# Redesigning a Minibinder for an HPt Domain, Swap by Swap

The target is an HPt domain-containing protein from *Persicobacter*, and the binder is a 65-residue minibinder.

Target sequence: MSKLTDLTYLKSVCDGDSSFMTEMIETFLQGTPEIIDQLKVACKNQNWAEVGAVAHKVKPSITFMGIESMKDLILDIEHSGKDARNVEKLLGKIEEFENGCEMAYQELRETIAEINA

Starting binder, the first template: MSEKEELLEWVERLASEWGENPVERLEEIRKRPLSDEAIKFLEEQRDKMGLAGKFVILQIIAKAR

Folding the sequences together gives this model.
């Protein structure tokens, strides 16, 4: 099965330092659910500009964890929010992004377990 | 503005722009000379940063090695 996350870039930047790599992954695991909650709250409050701004801020995290499959989706969420377009489907897109991240969390937890084994 | 404030603004800008052109951001880091004091300051800030900021500081420290 193809991995959702590609940590080649993160590993090269960390220069094989397992504790730095673990810290970066843990930061993602601990912080991203709060960001997704911010997306959902902003969307439910019809604060489309805020949806766009929060989506913009989470994009680097997707890049760092190598979750390329979610890149187009988060860009779509960002642009939908900033342009206030297709907003009737926006909560569903945010939930799709959340589901993809939850799959990535599982992979990343397995990676941390492997590093620490 | 102080050097410390300018360094933090620089890191925040790199973090906010990272997803759009990582290669250009890496080149910007490689081209900027930093004093030992600047590097030590950024290391102290690392644990206070979110994911993108930590990553930027890690890149800066890696260049200094």

The structures and binding effects described here are all computed, best read as reasonable guesses from a structure prediction model and not as laboratory measurements.

## Round 1: Leu26→Phe and Leu51→Gly

With Leu26→Phe in helix 2 and Leu51→Gly in the loop before helix 4, the binder was predicted to bind worse, so the template stayed. Leu26 had made only slight contact with the target's Tyr9, while Leu51 had packed against the target's Thr27 and Ser61. The variant's interface was not predicted confidently enough to read new contacts. Glycine has no side chain to replace leucine's packing, which may have contributed, but the two swaps were not separated.

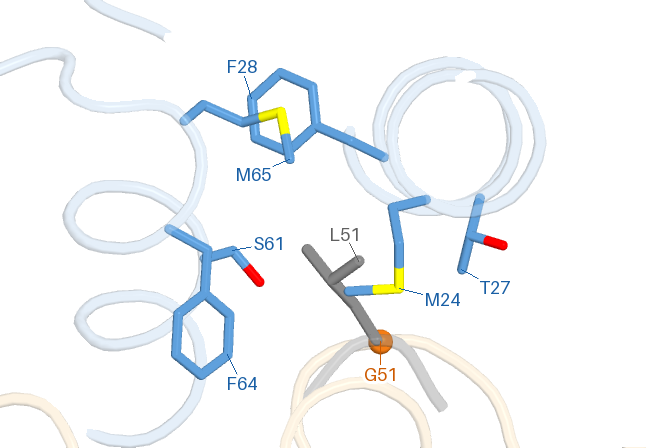
Leu51→Gly laid onto the earlier pose, with the old side chain gray, the new one orange and target residues including Thr27, Ser61 and Phe64 blue. Throughout, dashed lines are the polar contacts of just the one model drawn; a bond that most other predictions lack is treated as absent in the text.

## Round 2: Ala52→Pro and Gln59→Ile

Ala52→Pro and Gln59→Ile, both in helix 4, together scored above the template and became the new one. Ala52 had lightly touched the target's Pro60 and Phe64; Pro52 packed on its Lys57. Gln59 had hydrogen-bonded to the target's Tyr9 and packed on Val13. Ile59 gave up that bond but packed on Val13, Phe20, Met24 and Phe64, while the binder's Trp18 now hydrogen-bonded to Tyr9. A greasy side chain probably suits these mostly nonpolar neighbors better than an amide, though proline may have helped too.

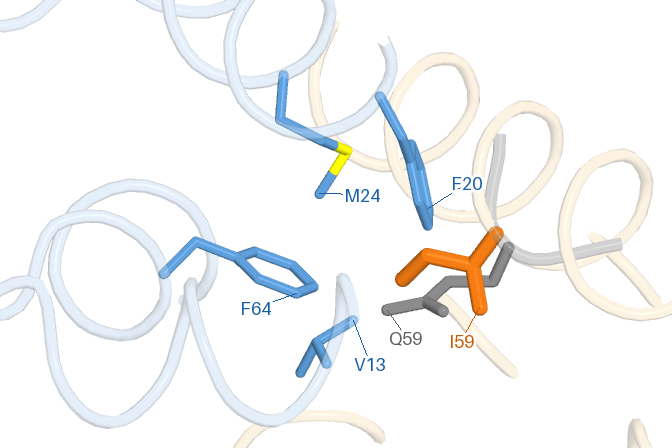
Gln59→Ile, with the old binder laid onto the new pose, near the target's Val13, Phe20, Met24 and Phe64.

## Round 3: Leu51→Ala and Lys54→Ile

Pairing Leu51→Ala with Lys54→Ile, at the start of helix 4, was predicted to impair binding, and the template was kept. In it, Leu51 packed on the target's Thr27, Gly31 and Ile35, and Lys54 on Thr27. Neither new side chain could be placed with confidence. Alanine's smaller size may have cost packing at 51, but the share owed to Ile54 is unknown.

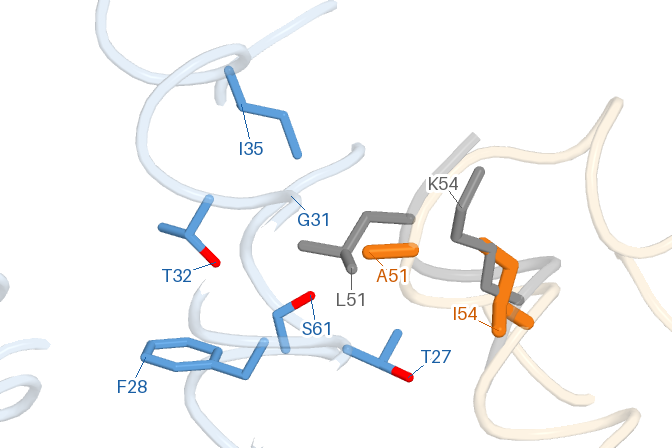
Leu51→Ala and Lys54→Ile near the target's Thr27, Gly31, Ile35 and Ser61.

## Round 4: Arg46→Lys and Leu51→Ala

Arg46→Lys in helix 3, combined with Leu51→Ala, scored below the template, which stayed in place. Arg46 had formed a salt bridge with the target's Glu23, and Leu51 had its packing on Thr27, Gly31 and Ile35. The model again gave no dependable contacts for the replacements. Lysine keeps the positive charge, so charge alone does not explain the drop; the lost bulk at 51 is a possible cause.

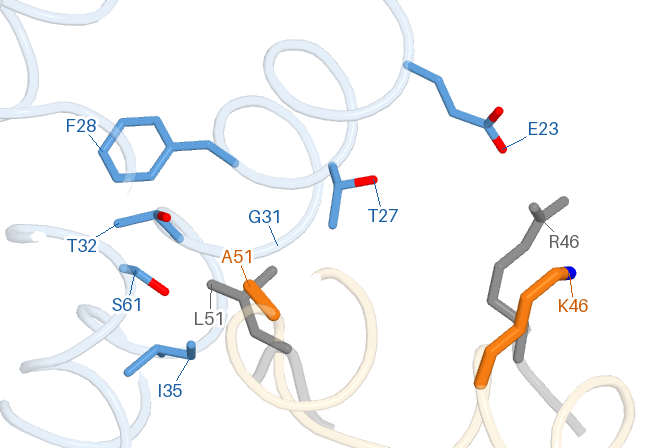
Arg46→Lys and Leu51→Ala near the target's Glu23, Thr27, Gly31 and Ile35.

## Round 5: Ala62→Ser

Ala62→Ser, a lone swap in helix 4, left predicted binding about the same, and the template did not change. Both alanine and serine packed on the target's Phe20. The two are close in size, which may be why the added hydroxyl made little difference.

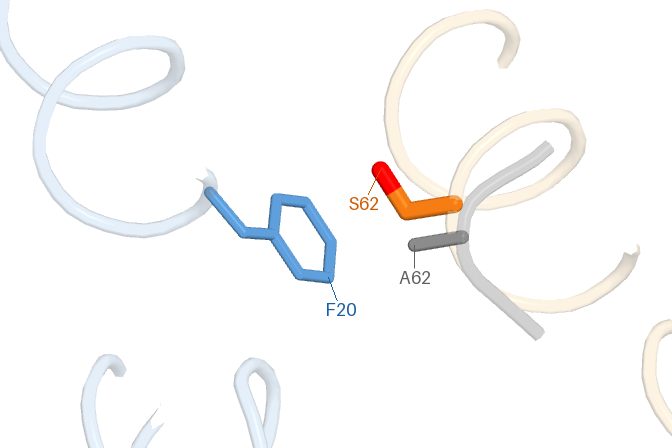
Ala62→Ser beside the target's Phe20.

## Round 6: Arg46→Tyr, Phe55→Lys, Ile59→Leu and Ala62→Val

Arg46→Tyr, Phe55→Lys, Ile59→Leu and Ala62→Val together were predicted to bind far worse, so none was carried forward. The template's Arg46 paired with the target's Glu23, and Ala62 packed on Phe20. In helix 4, Phe55 packed on the target's Met24, Thr27, Phe28, Ser61 and Phe64, and Ile59 on Val13, Phe20, Met24 and Phe64. No new contact was predicted reliably. Placing a charged lysine among largely nonpolar residues is a likely cost, but four simultaneous swaps cannot be ranked.

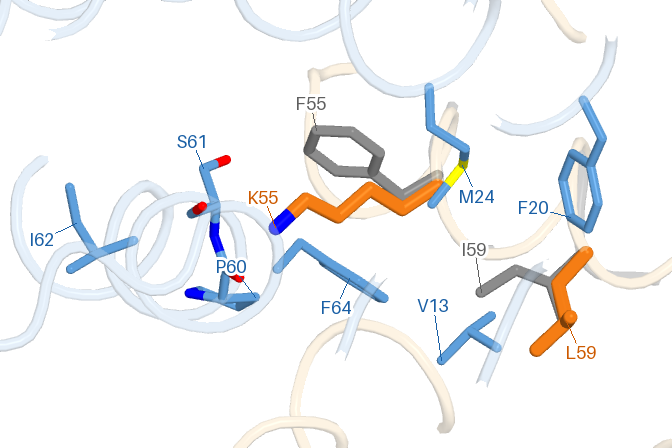
Phe55→Lys and Ile59→Leu laid onto the earlier pose, near the target's Val13, Phe20, Met24 and Phe64.

## Round 7: Phe55→Ala and Ile59→Val

Phe55→Ala with Ile59→Val was predicted to bind worse, and the template held. Ala55 kept packing on the target's Met24 and Phe64 but lost Thr27, Phe28 and Ser61. Val59 kept only Val13, losing Phe20, Met24 and Phe64. Both replacements are smaller, so reduced packing is a reasonable explanation for the pair.

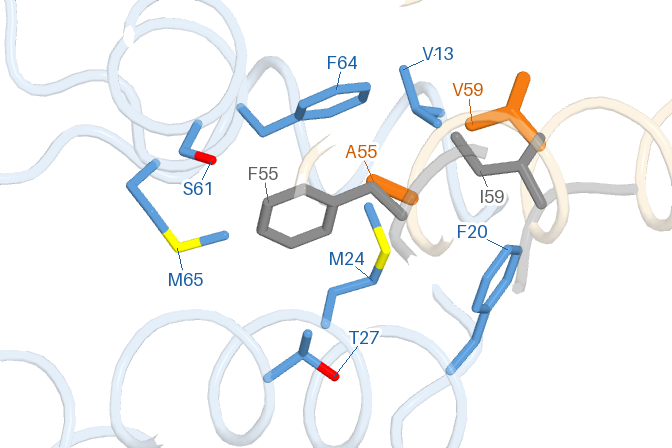
Phe55→Ala and Ile59→Val near the target's Val13, Phe20, Met24 and Phe64.

## Round 8: Ser16→Asp and Phe55→Leu

Ser16→Asp in helix 1 and Phe55→Leu in helix 4 were together predicted to improve binding, making this variant the new template. Residue 16 lay at the edge of the target's His56 both before and after. Leu55 held on to the target's Met24, Thr27, Ser61 and Phe64 but gave up Phe28, which the binder's Leu51 now reached. Leucine is still sizable and nonpolar, so it may fill this site adequately; whether Asp16 supplied the gain is unresolved.

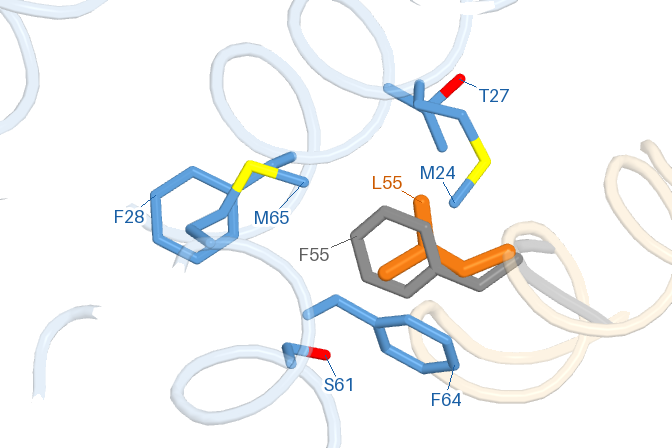
Phe55→Leu near the target's Met24, Thr27, Phe28, Ser61 and Phe64.

## Round 9: Leu26→Val and Leu58→Tyr

Leu26→Val and Leu58→Tyr, the latter in helix 4, scored below the template, so neither was kept. Leu26 had packed on the target's Val13, which Val26 only grazed. Tyr58 preserved leucine's packing on the target's Glu23 and Met24 and added Phe20. Elsewhere, though, the binder's Arg46 lost its salt bridge with Glu23. The shorter valine and that lost charge pairing may both have mattered.

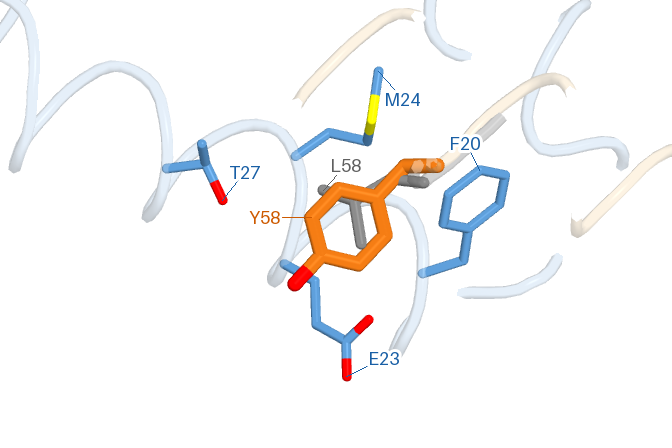
Leu58→Tyr near the target's Phe20, Glu23, Met24 and Thr27.

## Round 10: Arg46→His and Val56→Tyr

Arg46→His and Val56→Tyr, in helices 3 and 4, were together predicted to impair binding, leaving the template as it was. Arg46's salt bridge with the target's Glu23 disappeared, and His46 made no lasting contact. Tyr56 packed on the target's Phe64 just as Val56 had. Histidine is less reliably charged than arginine, a plausible part of the loss, though Tyr56 was not tested separately.

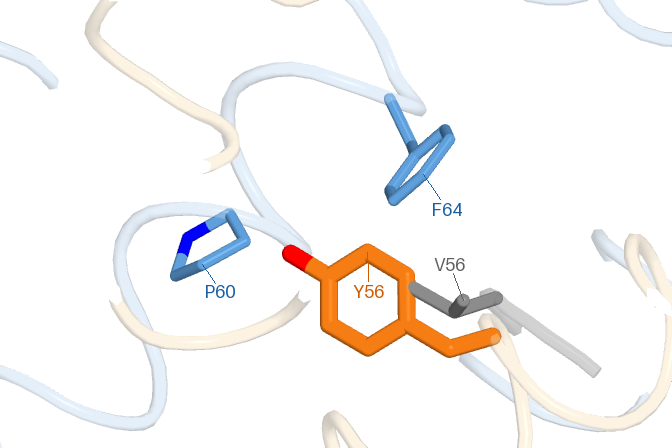
Val56→Tyr near the target's Pro60 and Phe64.

## Round 11: Leu51→Phe and Leu58→Ala

Leu51→Phe with Leu58→Ala was predicted to bind far worse, and the template remained. Leu51 had been packing on the target's Thr27, Phe28, Gly31, Ile35 and Ser61, and Leu58 on Glu23 and Met24. The variant's contacts could not be predicted with confidence. Phenylalanine may be too bulky at 51 and alanine too small at 58, but the pair does not show which hurt more.

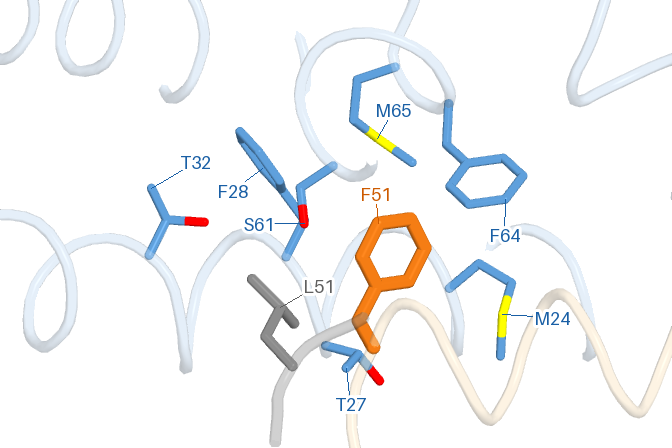
Leu51→Phe near the target's Thr27, Phe28, Ser61 and Phe64.

## Round 12: Arg25→Pro

Arg25→Pro, alone in the loop before helix 2, was predicted to improve binding and became the new template. Neither side chain held a steady contact with the target. Elsewhere the binder's Glu20 gained a salt bridge with the target's Lys59 and Pro52 packed on Lys57, while Trp18 stopped packing on Tyr9 and Val56 on Phe64. These mixed changes do not clearly explain the gain; proline's rigidity may suit the loop.

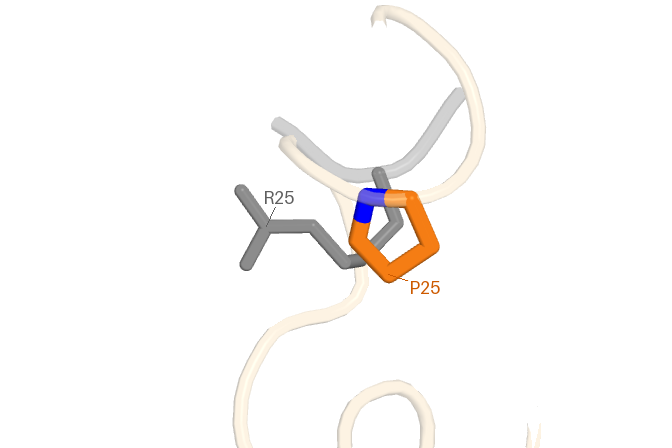
Arg25→Pro, with no target residue close enough to be drawn.

## Round 13: Arg30→Ile

Arg30→Ile, a single swap in helix 2, was predicted to make almost no difference, and the template was retained. Arg30 had formed a salt bridge with the target's Asp15; Ile30 touched nothing steadily. The binder's Lys63 also lost a salt bridge with Asp15. These charge pairs apparently contributed little to predicted binding.

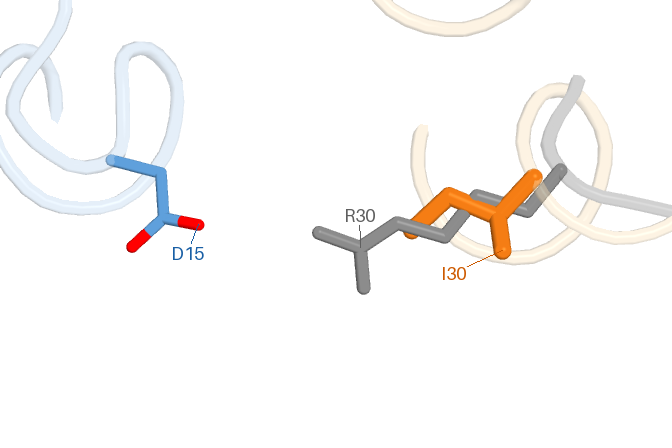
Arg30→Ile near the target's Asp15.

## Round 14: Lys48→Asn and Leu55→Phe

Lys48→Asn in helix 3, joined by Leu55→Phe, scored above the template and replaced it. Residue 48 had no steady target contact in either form. Phe55 kept leucine's packing on the target's Met24, Thr27, Ser61 and Phe64 and regained Phe28, while the binder's Leu51 let go of Phe28. The larger aromatic ring may have helped, but Asn48's share cannot be separated out.

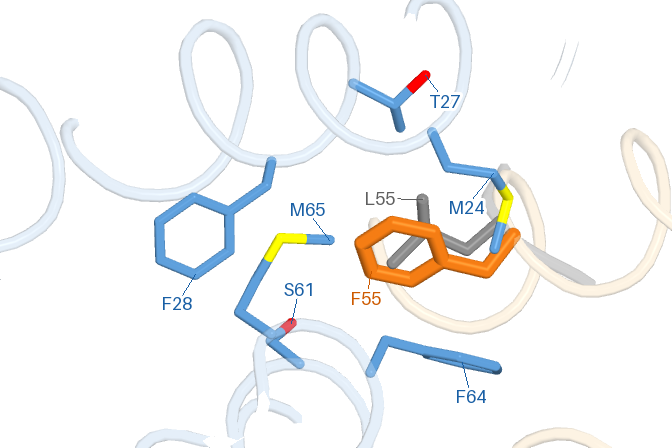
Leu55→Phe near the target's Met24, Thr27, Phe28, Ser61 and Phe64.

## Round 15: Leu26→Asn

Leu26→Asn, tested alone in helix 2, was predicted to bind far worse, so the template stood. Leu26's packing on the target's Val13 vanished, and Asn26 found no steady partner. The binder's Trp18 and Pro22 also lost their hydrogen bonds to the target's Tyr9. A polar side chain is a poor replacement for leucine against valine, which probably explains part of this large drop.

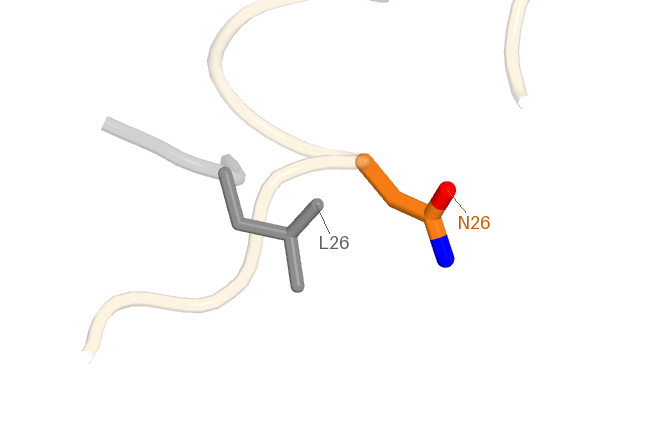
Leu26→Asn, with the old binder laid onto the new pose and no target residue close enough to be drawn.

## Round 16: Ala15→Leu, Pro22→Gly, Leu51→Ala and Phe55→Arg

Ala15→Leu, Pro22→Gly, Leu51→Ala and Phe55→Arg were jointly predicted to impair binding, and the template was unchanged. Leu15 gained packing on the target's Lys57, but Gly22 lost Pro22's contacts with Tyr9. Ala51 kept Gly31 and lost Thr27 and Ile35. Arg55 packed on the target's Met24, Pro60 and Phe64 and hydrogen-bonded to Ser61, without Phe55's contacts to Thr27 and Phe28. Lost nonpolar packing may outweigh the new hydrogen bond, though the swaps remain entangled.

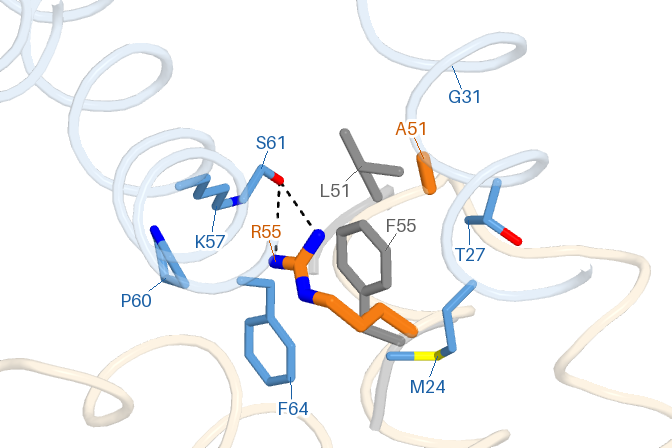
Phe55→Arg and Leu51→Ala near the target's Met24, Gly31, Ser61 and Phe64.

## Round 17: Leu51→Gln

Leu51→Gln, a lone loop swap, came out level with the template, which was kept. Gln51 lost leucine's packing on the target's Thr27 and Gly31 but still packed on Ile35. Its side chain hydrogen-bonded to Thr27's backbone and to Thr32 and Ser61. These polar contacts may have offset the lost packing.

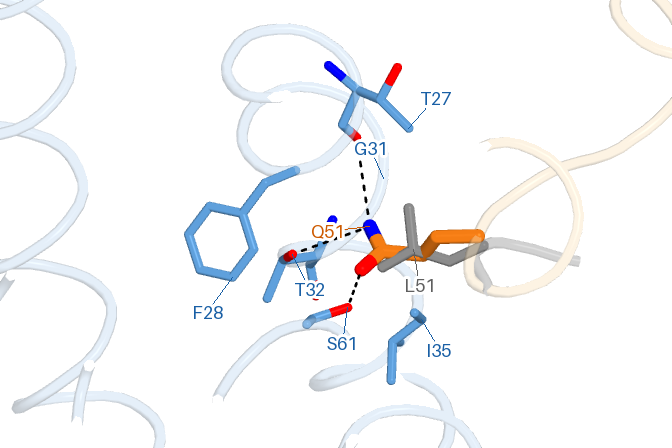
Leu51→Gln near the target's Thr27, Gly31, Thr32, Ile35 and Ser61.

## Round 18: Pro22→Lys, Lys54→Asn, Phe55→Met and Lys63→Leu

Pro22→Lys, Lys54→Asn, Phe55→Met and Lys63→Leu together were predicted to bind better and formed the new template. Lys22 lost Pro22's contacts with the target's Tyr9. Asn54 still packed on Thr27, and Met55 matched all five of Phe55's contacts. Leu63 newly packed on the target's Val13, a sensible nonpolar match, although no single swap can claim the gain.

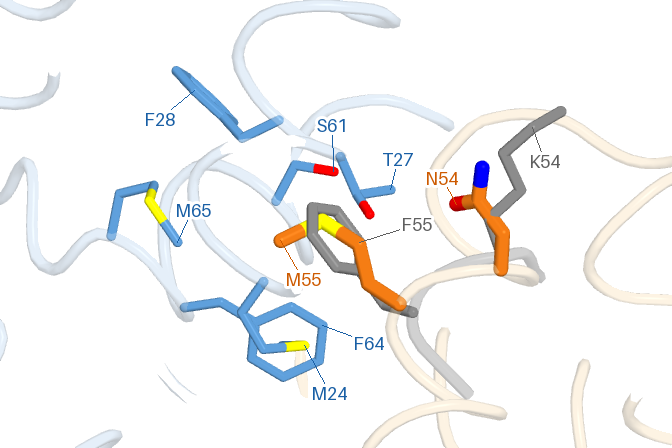
Phe55→Met and Lys54→Asn near the target's Met24, Thr27, Phe28, Ser61 and Phe64.

## The Final Design

The round 18 variant was the best overall, predicted to bind far better than the starting binder.

Final design: MSEKEELLEWVERLADEWGENKVEPLEEIRKRPLSDEAIKFLEEQRDNMGLPGNMVILIIIALAR

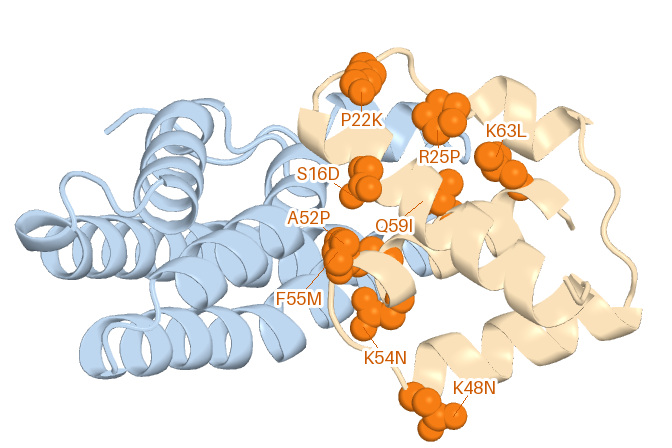
The whole final complex, with the target pale blue, the binder pale orange and side chains that differ from the start shown as orange spheres.

## What This Target Wants from a Binder

The predictions favor a nonpolar helix 4. Position 55 wants a sizable, uncharged side chain against the target's Met24, Thr27, Ser61 and Phe64: phenylalanine, leucine and methionine all appeared in improved designs, whereas alanine, lysine and arginine appeared only in weaker combinations. Isoleucine is the best-supported choice at 59, facing Phe20, Met24 and Phe64. Leucine at 58 is worth keeping, since tyrosine and alanine both came with losses, and 62 accepts either alanine or serine beside Phe20.

Leucine at 26 has the clearest support, because asparagine alone was predicted to be so damaging. At 51, leucine and glutamine scored alike; glycine, alanine and phenylalanine all belonged to poorer variants, but never alone. Arginine at 46 is the safe choice opposite the target's Glu23, as lysine, tyrosine and histidine each accompanied a decline, again with other swaps.

Not every useful position touches the target: proline at 25 was favored on its own without direct contact. Nor is every salt bridge valuable, since losing Arg30's cost almost nothing. The main things to avoid are polar replacements at 26, charge at 55 and undersized side chains where leucine, isoleucine or phenylalanine fills the interface.